# Reviewing a minibinder against a bacterial response regulator

The starting design was a 71-residue minibinder that lay with its second and third helices against a response regulator from Bacteria candidate phyla.

Target sequence: MPKVAIIEDDKPIRDMYSMKLRAAGLEVAEANDGKDGLQLIREFKPDLVLLDLMMPVMSGQQMLRKLREQDWGRSTLVIVLTNLSQNEASMDLRLLRVEKYIVKAYSTPKQVSEMVIEILERYNKLLNPK

Starting design: GLSPRAREVRAEIERRIKGFNFKNEDDVEQLILIVPVQARKIKSKRDYKRVVSSAFGKYVQQFLDYLRRNQ

Binder helix 2 ran along target residues Ala105 to Lys110 and also reached Ile13, Lys20 and Asn83. Helix 3 covered the target's helical face from Pro12 to Met19 and the loops carrying Asp9, Asp10 and Met54. However plausible they look, all structures and binding effects here were computed, not measured. Each design was made by replacing binder residues in the incumbent, the best design up to that point.

## Design 1: Glu25Asp + Gln61Leu

Glu25, in helix 2, formed a salt bridge with target Lys20, while Gln61, in helix 3, rested on target Pro12. The calculation strongly disfavored the pair. No reliable binding arrangement emerged. The shorter aspartate may have reached the lysine less easily, but its effect could not be separated from the leucine's.

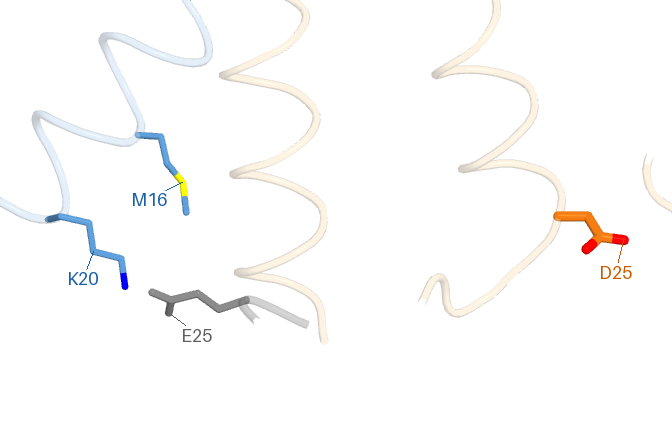
Glu25Asp overlaid on the earlier pose near target Met16 and Lys20, with the old side chain gray, the new one orange and target residues blue. Only one of the repeated predictions is pictured each time, with dashes for its possible hydrogen bonds; a bond that most other predictions lack is treated as absent in the text.

## Design 2: Glu29Tyr + Arg40Ile

In helix 2, Glu29 paired with target Lys20 and hydrogen-bonded to target Thr108 and the Lys110 backbone; Arg40 hydrogen-bonded to target Tyr106. The predicted loss was large, and the binder could not be placed with confidence. Removing both charged side chains probably dismantled polar links that positioned this helix.

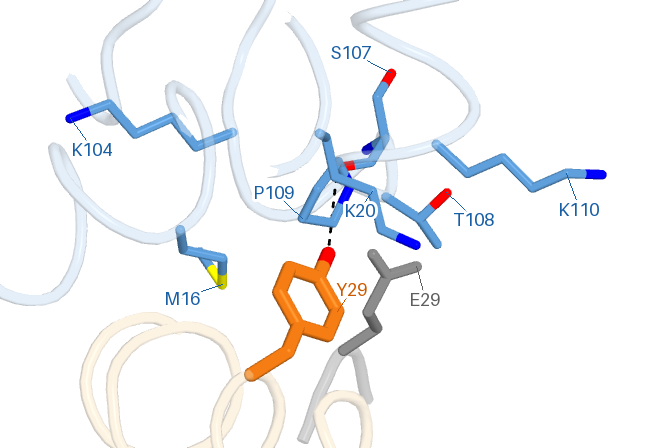
Glu29Tyr beside target Lys20, Thr108, Pro109 and Lys110.

## Design 3: Val37Arg + Lys45Arg

Val37, in helix 2, touched target Ala105, whereas Lys45, in helix 3, had no lasting partner. This design was expected to be a stronger binder and became the incumbent. Arg37 kept the contact and added a hydrogen bond to the target's Ala105 backbone, Arg45 reached target Met54, and binder Leu33 picked up target Tyr106. Arginine's reach and hydrogen-bond donors may suit these loops, although either replacement could have supplied the benefit.

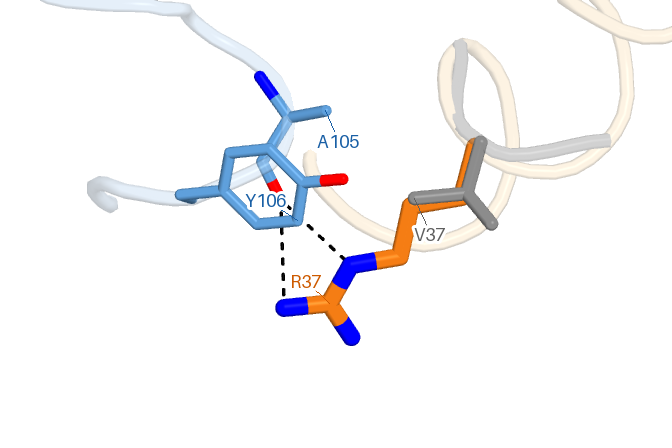
Val37Arg next to target Ala105 and Tyr106.

## Design 4: Arg40Leu + Lys49Leu + Phe56Tyr

Arg40 now hydrogen-bonded to the backbone of target Asn83. In helix 3, Lys49 engaged target Asp9 and the Met54 backbone, and Phe56 lay against target Asp10 and Ile13. The modelled interface deteriorated sharply, leaving no dependable pose. Leucine can form neither salt bridges nor side-chain hydrogen bonds, which offered a plausible explanation.

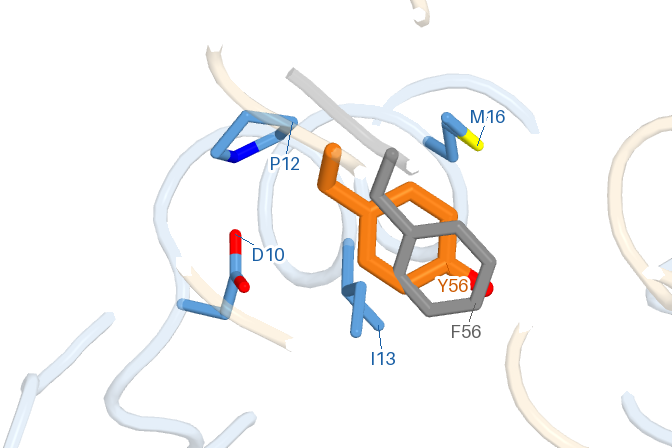
Phe56Tyr among target Asp10, Pro12, Ile13 and Met16.

## Design 5: Glu29Gln + Arg45Tyr

Glu29 linked target Lys20 to the Thr108–Lys110 stretch, and Arg45 leaned on target Met54. The predicted effect was strongly negative, with the binder's position uncertain. Glutamine keeps glutamate's size without its charge, so the salt bridge may have mattered, though the tyrosine could also have contributed.

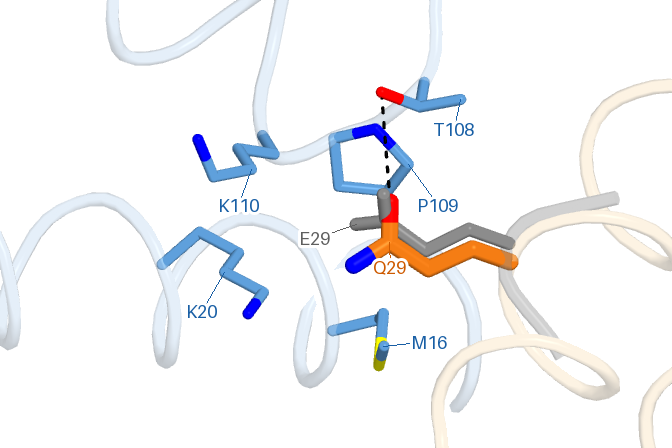
Glu29Gln near target Lys20, Thr108 and Lys110.

## Design 6: Ile32Glu + Arg45Glu

Ile32, in helix 2, nestled among target Ile13, Met16 and Pro109, while Arg45 met target Met54. The result was expected to be a much weaker binder. No convincing complex formed, perhaps because burying a carboxylate against nonpolar residues strips away its water without offering a partner.

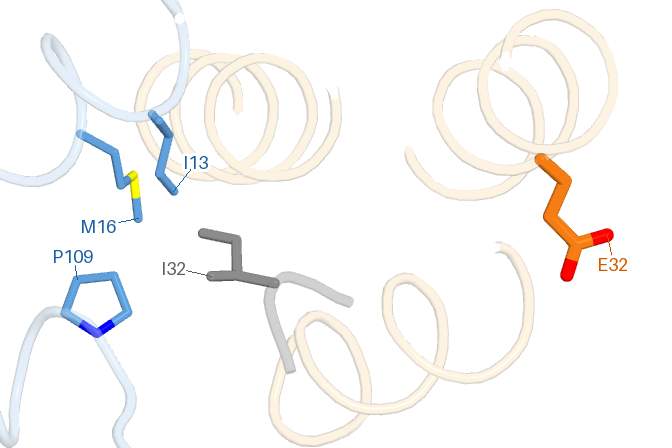
Ile32Glu overlaid on the earlier pose, with target Ile13, Met16 and Pro109.

## Design 7: Leu33Gly + Tyr48Lys + Val60Ile

Leu33 covered the target loop from Ala105 to Thr108. In helix 3, Tyr48 contacted target Met54 and Asn83, and Val60 touched target Pro12 and Met16. The calculation disfavored the combination. Gly33 only grazed target Ala105, Lys48 paired with target Glu88, and Ile60 sat on target Pro12 and Ile13. The new salt bridge apparently could not repay the lost packing.

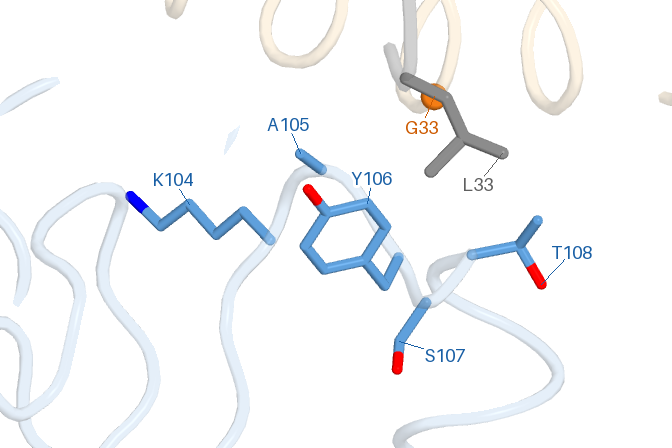
Leu33Gly against target Lys104 to Thr108.

## Design 8: Glu29Asp + Gln61Asn

Glu29 held target Lys20, Thr108 and the Lys110 backbone; Gln61 merely brushed target Pro12. Shortening both brought a large predicted loss. Asp29 kept the salt bridge but neither hydrogen bond, while Asn61 remained peripheral. Binder Ile32, Pro36 and Tyr48 each lost some packing, although Val28 reached target Met16. Position 29 therefore seemed to need length as well as charge.

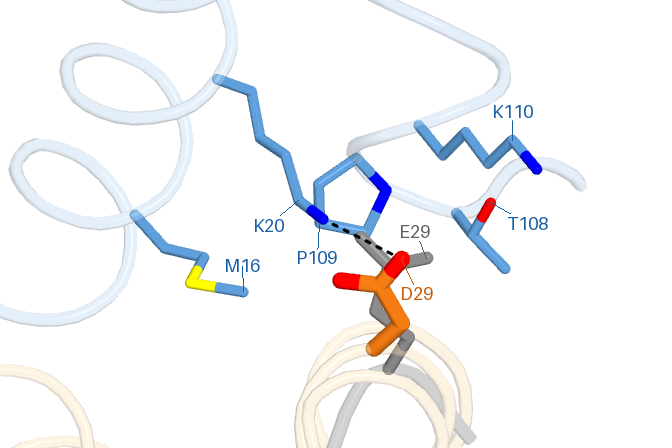
Glu29Asp with target Lys20, Thr108, Pro109 and Lys110.

## Design 9: Gln61Val + Phe63Gln

Gln61 lay at the edge of target Pro12, and Phe63, also in helix 3, pressed on target Met16. This design was heavily disfavored by the calculation and had no trustworthy pose. Glutamine may have covered the methionine poorly, and valine, a weak helix former, may have unsettled the helix.

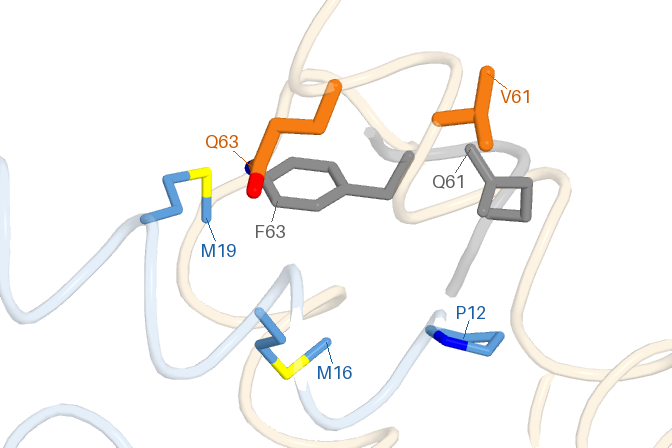
Gln61Val + Phe63Gln facing target Pro12, Met16 and Met19.

## Design 10: Glu25Phe + Arg40Phe + Leu64Val

Glu25 paired with target Lys20, Arg40 bonded to the target's Asn83 backbone, and Leu64, in helix 3, spanned target Pro12, Asp15 and Met16. A large predicted loss followed, and the docking was unresolved. The phenylalanines could not reproduce either polar link, and valine probably offered too little reach.

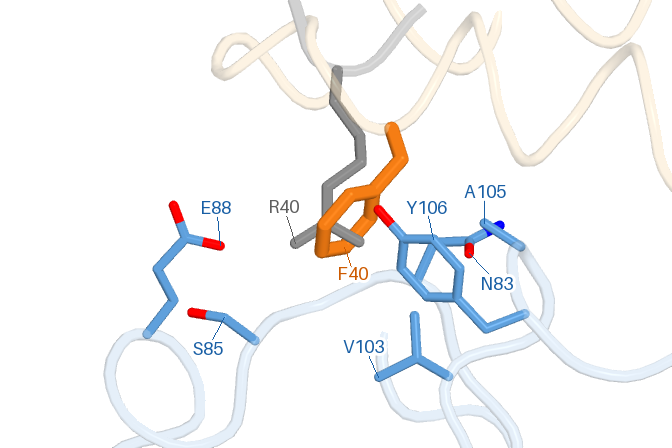
Arg40Phe near target Asn83, Glu88, Ala105 and Tyr106.

## Design 11: Ile32Phe + Phe56Tyr

Ile32 occupied the patch formed by target Ile13, Met16 and Pro109, and Phe56 touched target Asp10 and Ile13. The modelled interface improved, and both replacements were carried forward. Phe32 retained its partners and added target Tyr17, while Tyr56 traded target Asp10 for Pro12. Binder Val28 reached target Met16, and Pro36 gained a backbone hydrogen bond to target Asn83, although binder Tyr48 and Leu64 lost some packing. The ring at 32 plausibly filled the nonpolar patch better, but it was not tested alone.

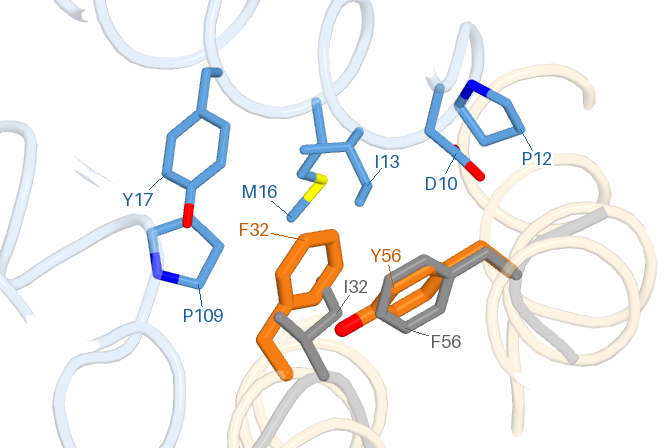
Ile32Phe + Phe56Tyr with target Pro12, Ile13, Met16, Tyr17 and Pro109.

## Design 12: Glu29Asp + Leu33Phe + Phe63Trp

Glu29 bridged target Lys20 and the Thr108–Lys110 stretch, Leu33 lay along target Tyr106 to Thr108, and Phe63 covered target Met16 and Met19. The predicted effect was markedly negative. Both new rings found contacts, Trp63 extending to target Lys20, but Asp29 again lacked glutamate's hydrogen bonds. As in design 8, the shorter acid was a likely cause.

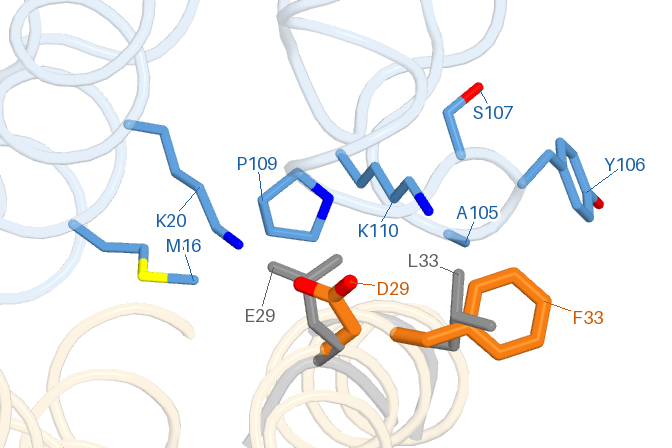
Glu29Asp + Leu33Phe beside target Lys20, Ala105, Tyr106 and Lys110.

## Design 13: Phe32Leu + Tyr48Gly

Phe32 touched target Ile13, Met16, Tyr17 and Pro109; Tyr48 rested on target Met54 and hydrogen-bonded to target Asn83. Without these rings, the design was expected to be a far weaker binder. Its placement was unreliable, possibly because both helices lost packing surface and glycine made helix 3 more flexible.

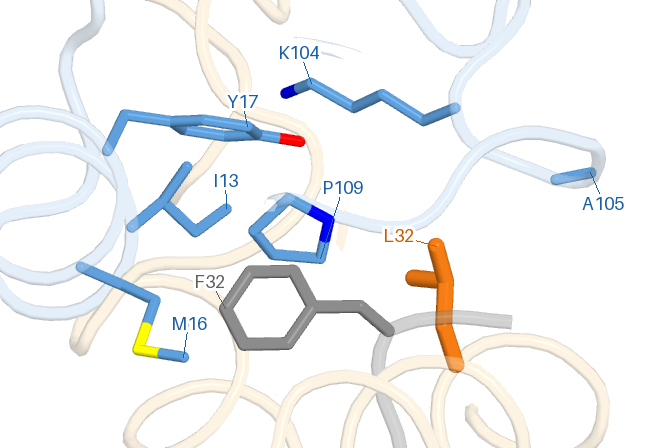
Phe32Leu overlaid on the earlier pose, with target Ile13, Met16, Tyr17 and Pro109.

## Design 14: Tyr56Arg + Phe63Leu

Tyr56 sat on target Pro12 and Ile13, and Phe63 on target Met16 and Met19. The modelled interface deteriorated greatly. Arg56 brought positive charge close to target Lys104, Leu63 no longer reached target Met19, and binder Pro36 lost its backbone hydrogen bond. Repulsion and thinner packing may both have contributed.

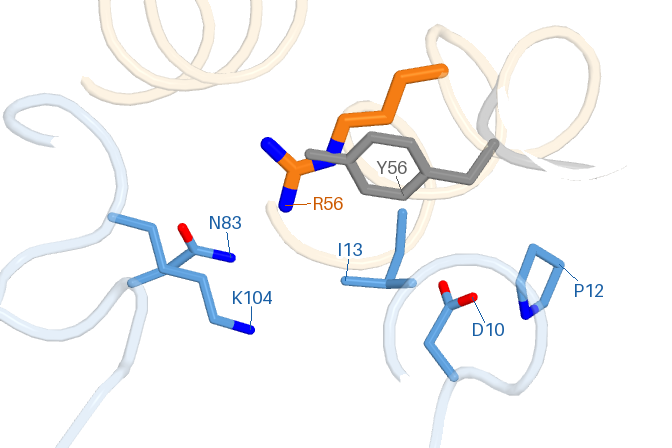
Tyr56Arg near target Pro12, Ile13 and Lys104.

## Design 15: Pro36Phe + Ser44Asn + Tyr56Phe

Pro36, in helix 2, touched target Lys104 and Ala105 and bonded through its backbone to target Asn83. Ser44, in a loop, had no stable target contact, and Tyr56 met target Pro12 and Ile13. A predicted gain made this the incumbent. Phe36 preserved proline's contacts and added packing against target Ile13 and Asn83; Asn44 stayed unengaged, and Phe56 touched only target Ile13. The contacts pointed to better filling at position 36, without isolating it.

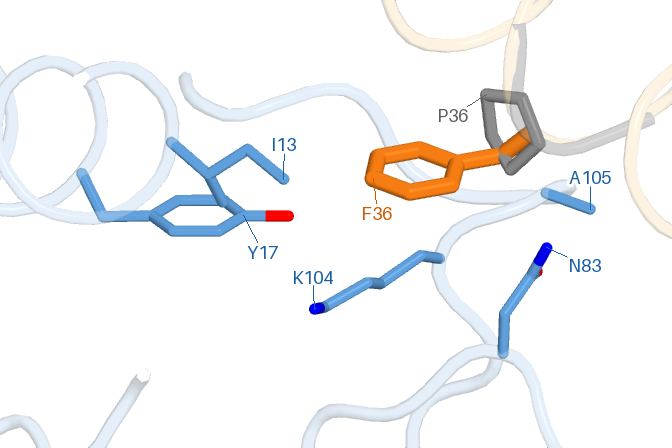
Pro36Phe among target Ile13, Asn83, Lys104 and Ala105.

## Design 16: Tyr48Phe + Lys49Glu + Gly57Glu

Tyr48 hydrogen-bonded to target Asn83, Lys49 engaged target Asp9 and Met54, and Gly57 skimmed target Pro12. The predicted effect was negative. Phe48 still packed but lacked the hydrogen bond, Glu49 scarcely reached target Met54, and Glu57 remained marginal. Charge reversal near target Asp9 and the missing hydroxyl were the likely costs.

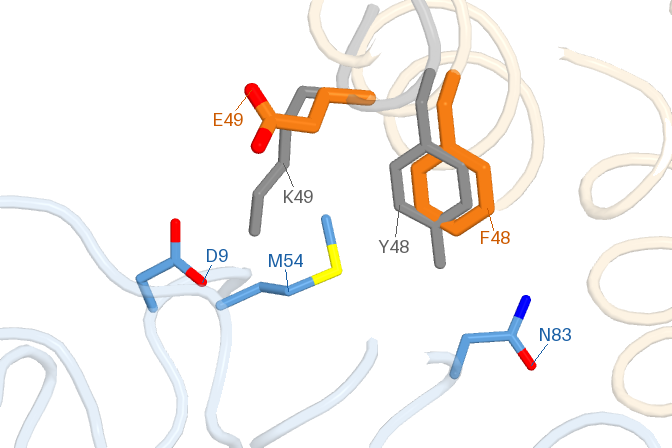
Tyr48Phe + Lys49Glu facing target Asp9, Met54 and Asn83.

## Design 17: Phe32Lys + Phe63Val + Leu67Tyr

Phe32 filled the patch around target Ile13 and Tyr17, Phe63 covered target Met16 and Met19, and Leu67 touched target Met19. The calculation strongly disfavored these replacements. Lys32 lost target Ile13 and Tyr17, Val63 lost target Met19, and binder Glu29 lost its salt bridge. Tyr67 spread onto target Met16 and Lys20, but this and new polar contacts elsewhere apparently could not offset a charge in the nonpolar center.

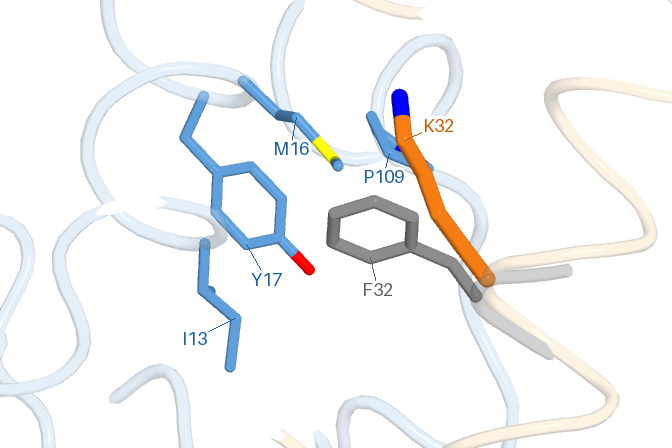
Phe32Lys against target Ile13, Met16, Tyr17 and Pro109.

## Design 18: Glu25Lys + Val28Thr + Glu29His

Both glutamates formed salt bridges with target Lys20, and Val28 touched target Met16. This design was expected to be a much weaker binder. Lys25 found no steady partner, Thr28 kept valine's contact, and His29 hydrogen-bonded to target Lys20 but no longer to Thr108 or Lys110. Removing the negative charge around Lys20 probably accounted for much of the loss.

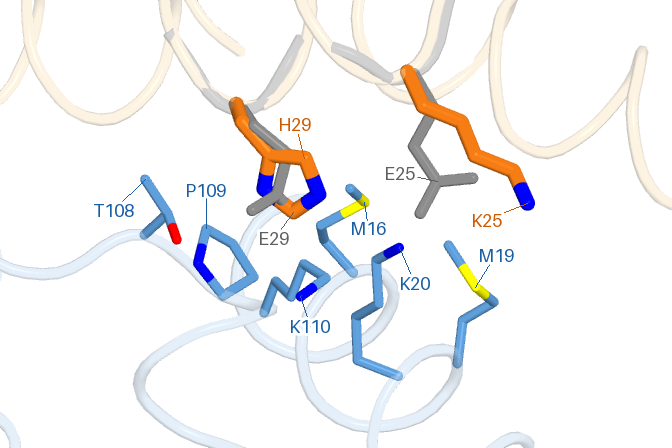
Glu25Lys + Glu29His around target Lys20, Thr108 and Lys110.

## Design 19: Arg40His + Leu64Lys

Arg40 bonded to the target's Asn83 backbone, and Leu64 lay against target Met16. The predicted loss was large. His40 kept the hydrogen bond and added target Ala105, and binder Lys43 paired with target Glu88, but Lys64 disengaged. Lost nonpolar cover at 64 was a possible cause, though the contacts did not fully explain so large an effect.

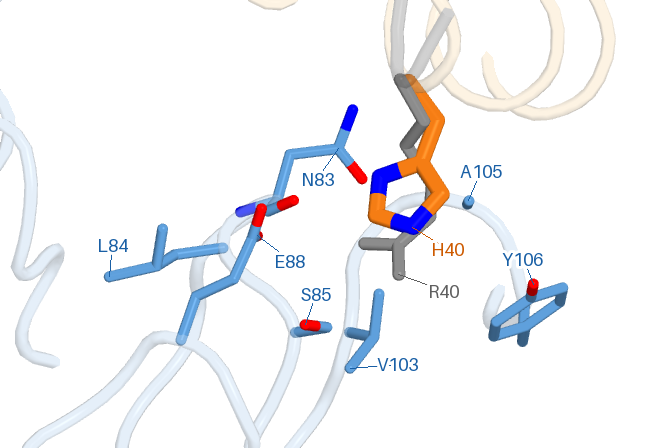
Arg40His near target Asn83, Glu88 and Ala105.

## The final design and what the target wants

Design 15 was the best overall and was expected to be a much stronger binder than the start. It carried Ile32Phe + Pro36Phe + Val37Arg + Ser44Asn + Lys45Arg, with position 56 restored to phenylalanine.

Final sequence: GLSPRAREVRAEIERRIKGFNFKNEDDVEQLFLIVFRQARKIKNRRDYKRVVSSAFGKYVQQFLDYLRRNQ

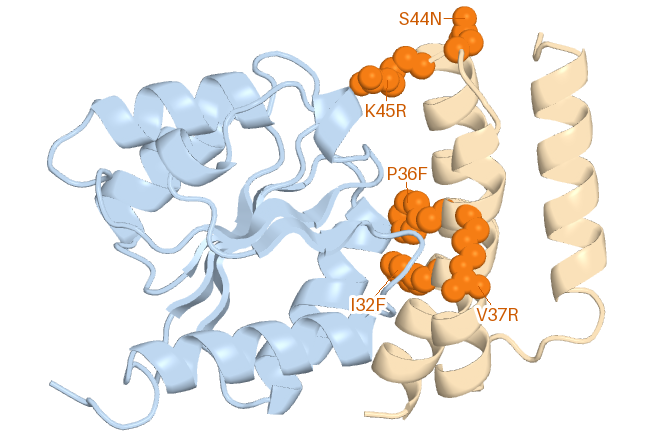
The final complex, with the target pale blue, the binder pale orange and side chains differing from the start as orange spheres.

The predictions favored a well-filled nonpolar center. Binder Phe32 and Phe36 shared target Ile13, and Leu33 covered the target loop around Ser107. Along helix 3, a ring at 56 (phenylalanine or tyrosine) joined Val60, Phe63, Leu64 and Leu67 against the target face from Pro12 to Met19.

Around that center, the calculation favored polar side chains with reach. Binder Glu25 and Glu29 met target Lys20, and every design that replaced Glu29, even with aspartate, suffered a large predicted loss. Binder Arg37 and Arg40 bonded to target loop backbones, Arg45 and Tyr48 covered target Met54, Tyr48 also bonded to target Asn83, and Lys49 paired with target Asp9.

The predictions argued against charges at binder positions 32, 56 and 64, smaller side chains at 33, 48 and 63, and charge reversal at 25 or 49. Because every design combined replacements, these preferences for individual positions remained inferences.